The starting design is a nanobody modelled against CsrA, the carbon storage regulator of Gammaproteobacteria.

Target: MGLIISRRIGEEFVLFPAPGLDPTDLAEQLAEGITIRINNAIPGKAWIDIDAPRDINILRTELLTREPS

Starting nanobody: EVQLVESGGGLVQAGGSLRLSCAASGRTSSIVAMGWFRQAPGKERTFVARILIVNGNTYYADSVKGRFTISRDNAKNTVYLQMNSLKPEDTAIYYCAALEVVRYDDFKTYWGQGTQVTVSS

This is the structural model for those sequences.
């Protein structure tokens, strides 16, 4: 069970390794795969379960497109 | 922590160009995105442009598409905003922002002090 996020059409997320992660450790973590599951969907929107290793960060790309409160 | 210093603001006539710079210093290895916001007098701070440091992908507010270009210096944690075809409506304080990954899906936003851009008609 991983991180559950929602995405509208055109929205993105990016998976990237933790800064400074040793390439050998990265390869070992990726060898187990990253599972991405669509848990539910309605017209124009989906809920996505991203089960990634601990040292793989998940960035929703709209985060720096709005003023933080 | 992370400090952001903007530069390059000033007074320019409509139709002119300016290039803003934002230099990041401190703990910069965890910065994954940088961008620009602006605030006109009496208005809310609004998004202008951002670049993902991780892959170089860019995104722009509709009001600046085709006129502004965000870019980065691969050798340093510096981003630029090239502003062409400037309009009086672009008059604002321009703020640099940076997104630091804390861990996994947890991120923190840093802000610069801002640089004034004034576009005269």
């Amino acid at each position: 069970m991983g991180l559950i996020i929602s995405r509208r059409i055109g929205e993105e997320f990016v998976l990237f390794p933790a800064p400074g992660l040793d390439p050998t450790d990265l390869a070992e973590q990726l060898a187990e795969g990253i599972t991405i599951r669509i848990n539910n969907a309605i017209p124009g929107k989906a809920w996505i379960d991203i089960d990634a290793p601990r040292d793989i960060n998940i960035l929703r790309t709209e985060l720096l497109t709005r003023e933080p409160s | 922590e992370v400090q952001l210093v903007e530069s390059g603001g000033g007074l320019v006539q409509a139709g002119g160009s300016l290039r803003l710079s934002c230099a990041a210093s401190g703990r910069t290895s965890s910065i994954v995105a940088m961008g620009w916001f602006r605030q006109a007098p009496g208005k809310e701070r609004t998004f202008v442009a951002r670049i993902l440091i991780v892959n170089g992908n860019t995104y722009y507010a509709d009001s600046v598409k085709g006129r502004f270009t965000i870019s980065r210096d691969n050798a340093k944690n510096t981003v630029y905003l090239q502003m062409n075809s400037l309009k009086p409506e672009d008059t604002a304080i321009y703020y640099c922002a940076a997104l630091e990954v804390v861990r996994y899906d947890d991120f923190k936003t840093y802000w610069g002090q801002g640089t004034q851009v004034t576009v005269s008609s």

Every structure and binding change here is a computed prediction, not an observation. Numbering runs sequentially along each chain, not by an antibody scheme, and residues belong to the nanobody unless marked as the target's.

CDR3 lies along a target strand, where Tyr104 hydrogen-bonds to target Asn57 and Ile58. Val32, Val54, Val101 and Phe107 gather around target Phe16, while framework residues Phe37, Arg45, Phe47 and Trp111 meet the target's tail from Leu64 to Pro68.

## Candidate 1

The changes are Gly35 to Leu, Tyr59 to Glu, Leu99 to His and Tyr104 to Arg. Gly35 grazes target Leu64, Tyr59 rests on target Thr65, Leu99 contacts target Leu63 and Leu64, and Tyr104 lines the strand. Per the model, this set probably impairs recognition. Arg104 adds backbone hydrogen bonds, but Glu59 loses contact, and Leu35 and His99 meet target Leu64 while Phe37 and Phe47 leave it. Disturbed tail packing may be the cost.

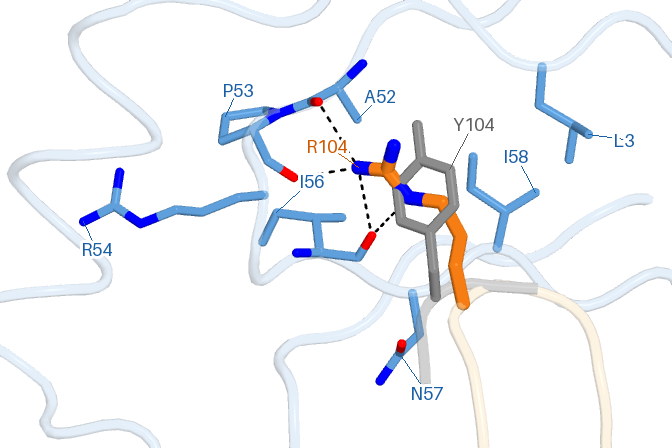
Tyr104 to Arg near target Ala52, Pro53 and Ile58, with the old side chain gray, the new one orange and target residues blue. Throughout, dashed lines are the polar contacts of just the one model drawn; the text follows the consensus of the predictions, so the two can differ.

## Candidate 2

Tyr104, on the strand, changes to Lys, and Asp105, against target Leu3, to Asn. The predicted outcome is a gain in binding. Lys104 hydrogen-bonds to target Pro53's backbone, and Asn105 takes over the bonds to target Asn57 and Ile58. An amide can donate to a backbone carbonyl as aspartate cannot, which may help. Both changes enter the working design.

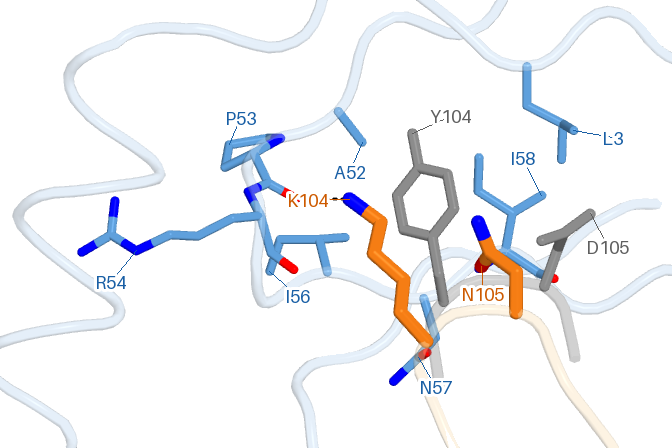
Tyr104 to Lys and Asp105 to Asn near target Pro53, Asn57 and Ile58.

## Candidate 3

Arg50 changes to Lys, Asn55 to Trp, Val101 to Lys and Phe107 to Tyr. Arg50 brushes the tail and Asn55 target Val14, while Val101 and Phe107 contact target Phe16. Predicted affinity falls steeply relative to the working design. No reliable pose emerges, so the idea that polar groups disturb the Phe16 patch is only a guess.

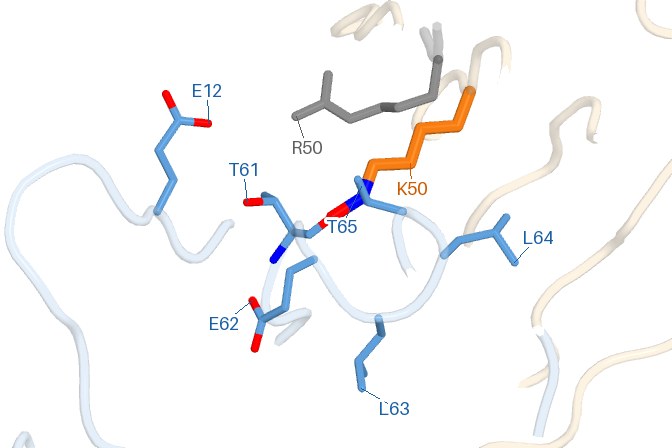
Arg50 to Lys near target Glu12, Thr61 and Leu64.

## Candidate 4

Ser29 changes to Lys, Val32 to Trp and Arg103 to Tyr. Val32 sits against target Phe16; Ser29 and Arg103 only graze target Pro19 and Asn57, respectively. This combination is likely a major setback. The model cannot place it confidently, though tryptophan could plausibly overfill valine's space.

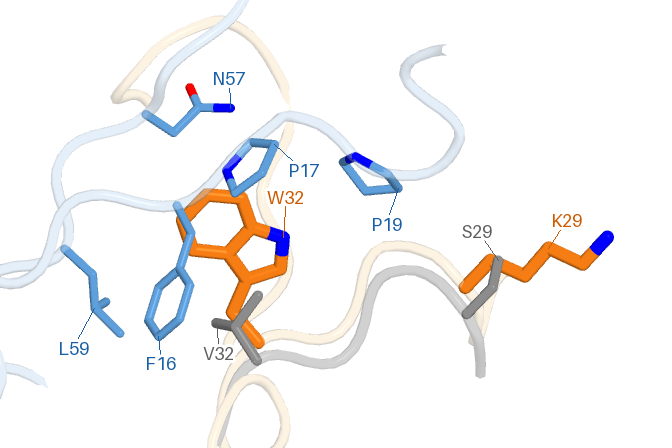
Val32 to Trp and Ser29 to Lys near target Phe16 and Pro19.

## Candidate 5

Val101, on target Phe16 and Pro19, changes to Phe; Asn105, bonded to the strand, to Ile; and Thr109, grazing target Leu64, to Trp. The modelled interaction loses much strength against the working design. Both aromatics add packing, but Ile105 touches target Leu3 instead of bonding to the strand. Extra hydrophobic contact apparently cannot replace those bonds.

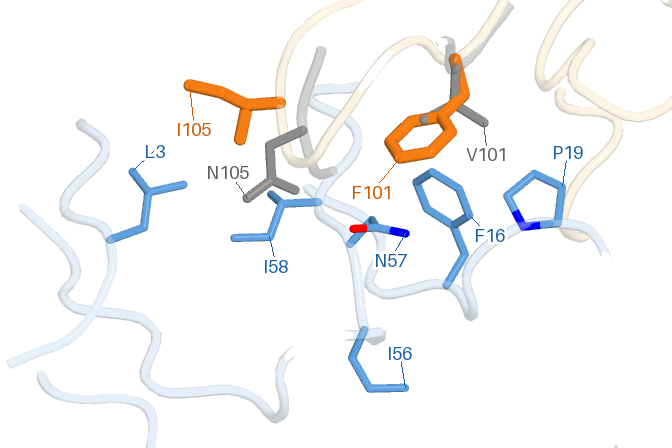
Val101 to Phe and Asn105 to Ile near target Leu3, Phe16 and Asn57.

## Candidate 6

Consider Ser29 to Asn, Ser30 to Lys, Arg50 to Phe and Leu52 to Met. The serines lie by target Pro19, Arg50 skims the tail, and Leu52 contacts target Thr61. Together the changes hurt predicted binding. Phe50 settles onto target Thr61, Leu64 and Thr65, and Met52 shifts to target Leu59. Phe47 and Tyr59 each lose a tail contact, so the new ring may be displacing its neighbours.

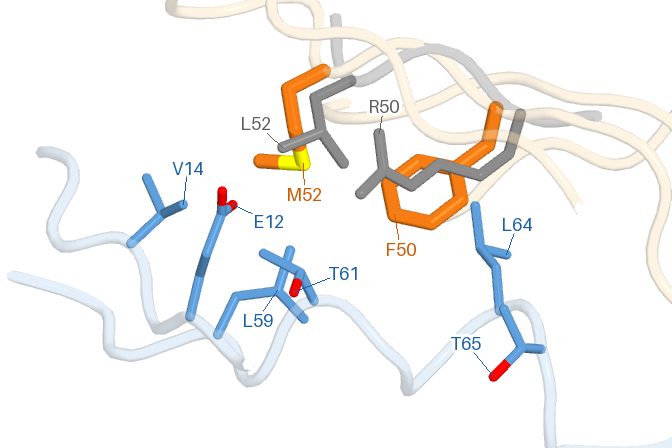
Arg50 to Phe and Leu52 to Met near target Leu59, Thr61 and Leu64.

## Candidate 7

Val54 changes to Pro, Val101 to Leu, Lys104 to Tyr and Phe107 to Tyr. Lys104 bonds to target Pro53, and the others surround target Phe16. The model suggests that recognition is badly impaired. Tyr107 hydrogen-bonds to target Ile58, but neither it nor Leu101 holds target Phe16, and Tyr104 and Asn105 each lose a hydrogen bond. Both areas seem to loosen.

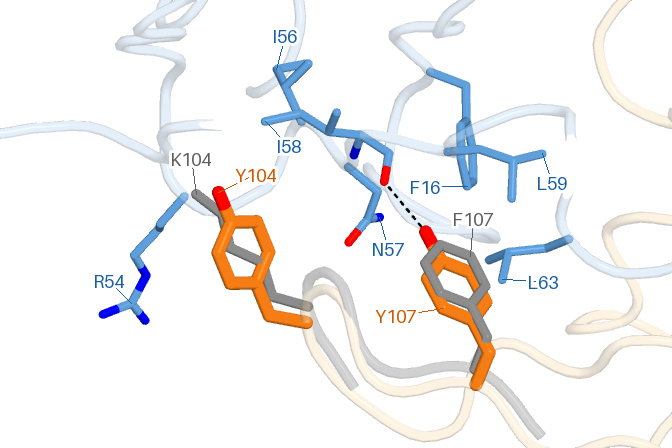
Lys104 to Tyr and Phe107 to Tyr near target Phe16, Asn57 and Ile58.

## Candidate 8

Ser29, at the edge of target Pro19, changes to Asp, and Lys104, bonded to target Pro53, to Tyr. The computed outcome is a loss of binding. Asp29 stays peripheral, while Tyr104 leans on target Arg54 and Ile56 without hydrogen-bonding. The missing bond may matter, as may the added negative charge.

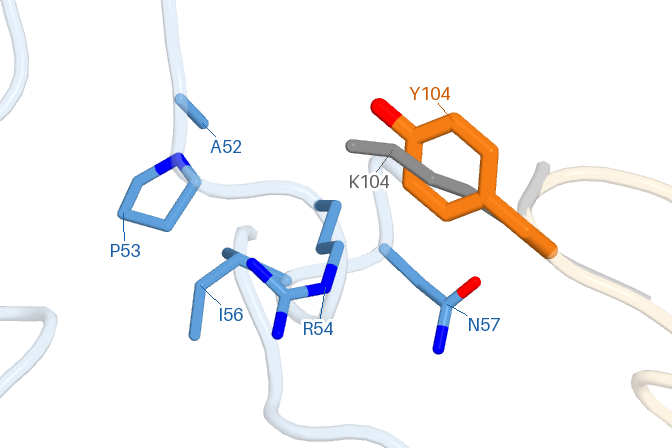
Lys104 to Tyr near target Pro53, Arg54 and Ile56.

## Candidate 9

The changes are Ser30 to Arg, Val54 to Lys, Arg103 to Lys and Lys104 to Arg. In that order, the old residues adjoin target Pro19, Phe16, Asn57 and Pro53. Expected affinity drops sharply. Arg104 bonds extensively to the target backbone, yet Lys54 abandons target Phe16 and Leu99 leaves target Leu63 and Leu64. Lost hydrophobic packing probably outweighs the added bonds.

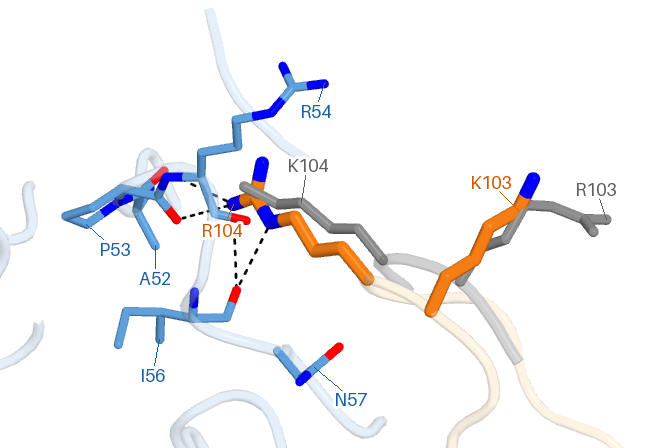
Lys104 to Arg and Arg103 to Lys near target Pro53, Arg54 and Asn57.

## Candidate 10

Ser30, on target Pro19, changes to Leu, and Arg50, lightly touching target Glu12 and the tail, to Glu. The pair is likely a large setback. Leu30 keeps its contact and Glu50 meets target Leu64, but Phe37 and Arg45 lose target Glu67. A negative charge near target Glu12 may unsettle this face.

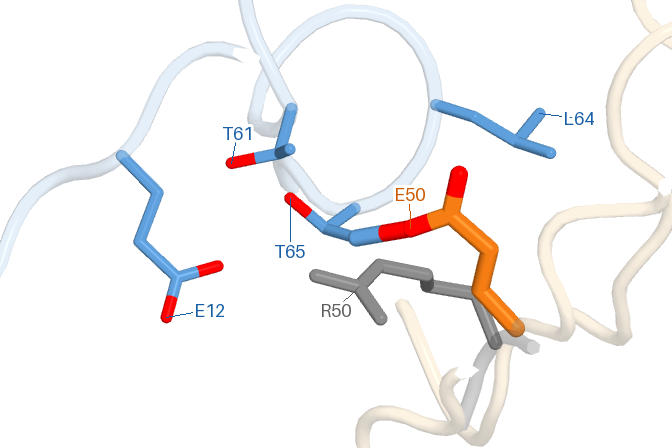
Arg50 to Glu near target Glu12, Thr61 and Leu64.

## Candidate 11

Ser30, on target Pro19, changes to Gly, and Leu99, on target Leu63 and Leu64, to Gln. Lys104 and Asn105, both bonded to the target backbone, become Arg and Phe. The predicted interaction is far weaker than the working design's. Gln99 keeps its contacts and Arg104 adds bonds, but Phe105 only packs, and Phe107 slips off target Phe16. Again, the strand bonds look hard to replace.

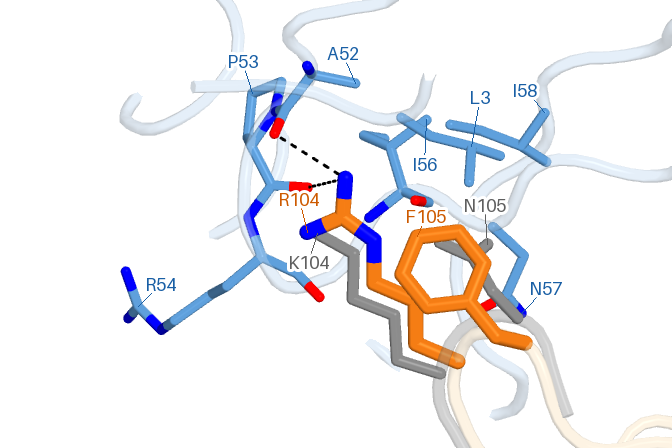
Lys104 to Arg and Asn105 to Phe near target Leu3, Pro53 and Ile58.

## Candidate 12

Take Ser29 to Ile, Val54 to Ile and Glu100 to Leu. Ser29 grazes target Pro19, Val54 contacts target Phe16, and Glu100 has no steady partner. The set helps predicted binding. Ile29 rests on target Pro19 and Ile54 extends to target Val14, suggesting that modest hydrophobic growth suits this rim. Leu100 still lacks a partner, so contacts cannot explain any part it plays. All three changes carry forward.

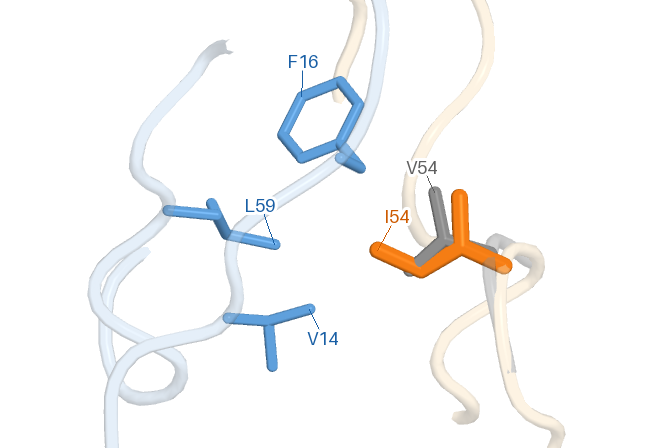
Val54 to Ile near target Val14, Phe16 and Leu59.

## Candidate 13

Ala33, grazing target Leu64, changes to Gly, and Phe107, against target Phe16, Leu59 and Leu63, to Met. According to the model, recognition probably suffers. Met107 keeps the first two partners, but both it and Leu99 lose target Leu63. A flexible chain may fill this space less well than a ring, and glycine may loosen CDR1.

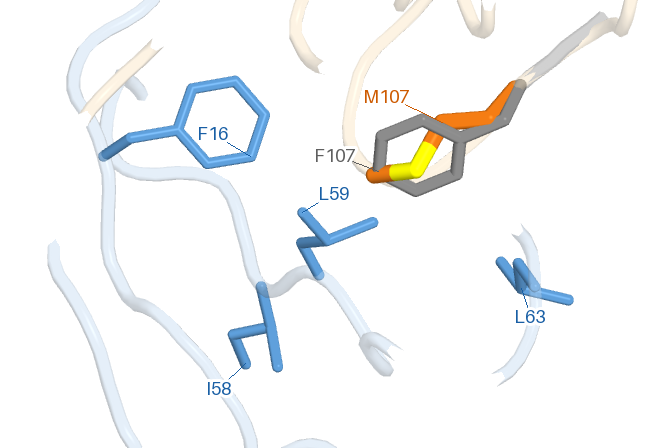
Phe107 to Met near target Phe16, Leu59 and Leu63.

## Candidate 14

Ile54 changes back to Val, Leu99 to Thr, Val101 to Leu and Asp106 to Glu. Ile54 and Val101 flank target Phe16, Leu99 contacts target Leu63 and Leu64, and Asp106 has no steady partner. The modelled outcome is a gain in binding. Leu101 spans target Phe16 and Asn57. Thr99 keeps only target Leu63, while Arg50 bonds to that residue's backbone and packs on target Leu64 and Thr65. The smaller threonine may let the tail settle, though no change is tested alone. All four join the working design.

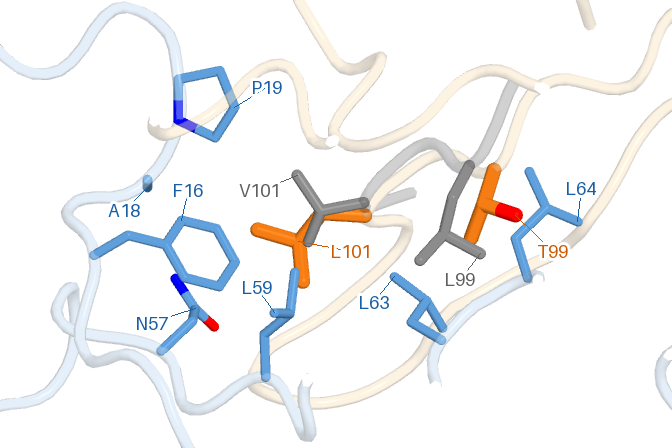
Val101 to Leu and Leu99 to Thr near target Phe16, Asn57 and Leu63.

## Candidate 15

Ile29 changes to Ser, Ile53 to Val, Val54 to Pro and Lys104 to Arg. Ile29 contacts target Pro19, Ile53 has no steady partner, Val54 meets target Phe16, and Lys104 now bonds to the backbone of target Ala52, Pro53 and Ile56. Computed affinity falls. Arg104 adds a bond and Pro54 keeps its contact, but Ser29 hardly reaches target Pro19. That lost packing, or proline's constraint on CDR2, may be responsible.

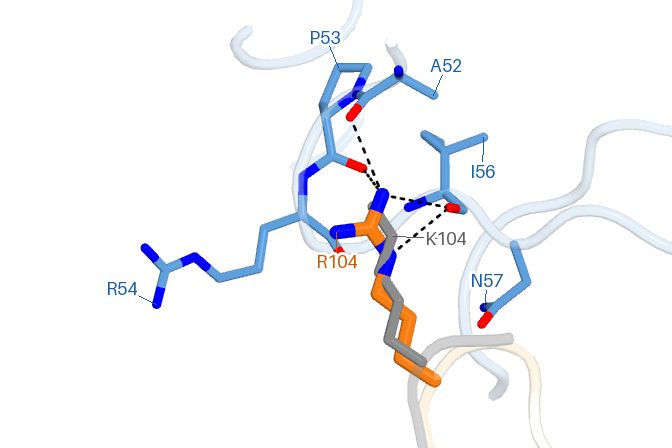
Lys104 to Arg near target Ala52, Pro53 and Ile56.

## Candidate 16

Tyr59, on target Thr65, changes to Phe, and Thr99, on target Leu63, to Asn. The prediction is a severe setback. Both contacts survive, and Asn99 also reaches target Leu64, so the contacts do not explain the loss. Burying an amide among leucines is one possible cost.

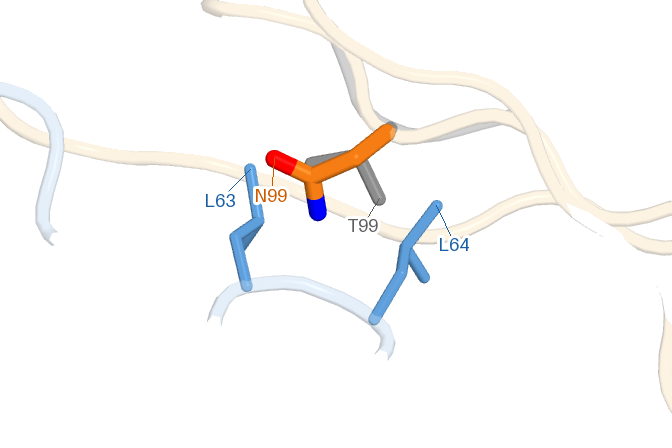
Thr99 to Asn near target Leu63 and Leu64.

## Candidate 17

Asn105, bonded to target Asn57 and Ile58, changes to Thr, and Phe107, on target Phe16 and Leu59, to Tyr. The modelled interaction loses a great deal of strength. Thr105 makes no steady contact. Tyr107 bonds to target Ile58, but it and Leu101 leave target Phe16. The hydroxyl may draw the ring away from its hydrophobic partner.

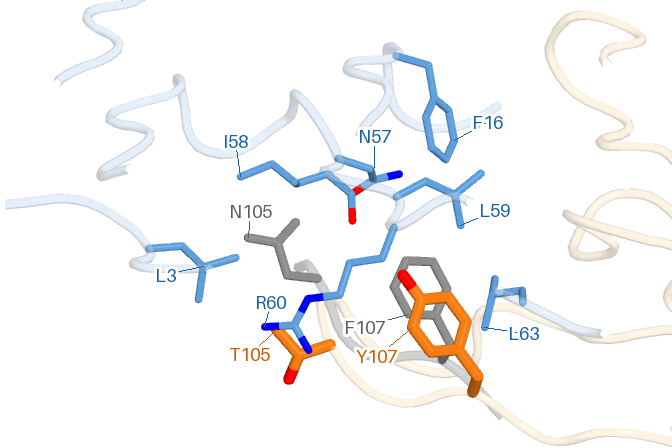
Phe107 to Tyr and Asn105 to Thr near target Phe16, Asn57 and Ile58.

## What the predictions favor

The best design is candidate 14, predicted to bind far better than the start and with a confidently modelled interface. It carries Ile29, Thr99, Leu100, Leu101, Lys104, Asn105 and Glu106.

Final nanobody: EVQLVESGGGLVQAGGSLRLSCAASGRTISIVAMGWFRQAPGKERTFVARILIVNGNTYYADSVKGRFTISRDNAKNTVYLQMNSLKPEDTAIYYCAATLLVRKNEFKTYWGQGTQVTVSS

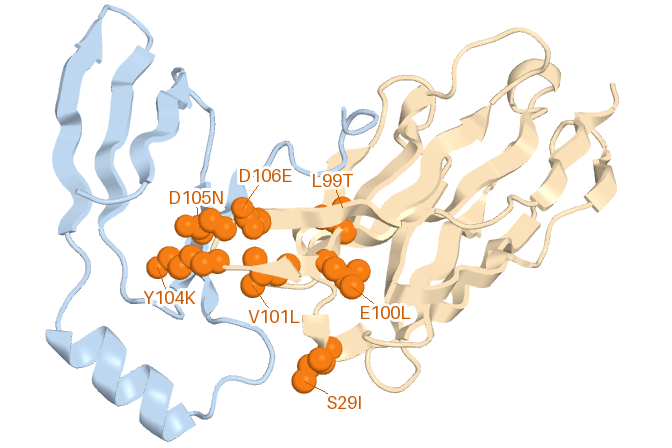
The whole final complex, with the target pale blue, the nanobody pale orange and side chains that differ from the start as orange spheres.

Because changes come in groups, each preference below is an inference. Around target Phe16 and Leu59, the predictions favor moderate aliphatic side chains at 32, 52, 54 and 101 and phenylalanine at 107, with isoleucine at 29 covering target Pro19. Along target Ala52 to Ile58, they favor backbone hydrogen bonds from Lys104 and Asn105. For the target's tail, they favor Thr99 and Arg50, supported by Phe37, Arg45, Phe47, Tyr59 and Trp111.

The predictions disfavor charge or large added bulk beside target Phe16, tyrosine at 107, and replacing Arg50 or Asn105. Arginine at 104 appears only in candidates predicted to bind worse, despite its extra hydrogen bonds, so a new contact is best judged alongside what the rest of the interface gives up.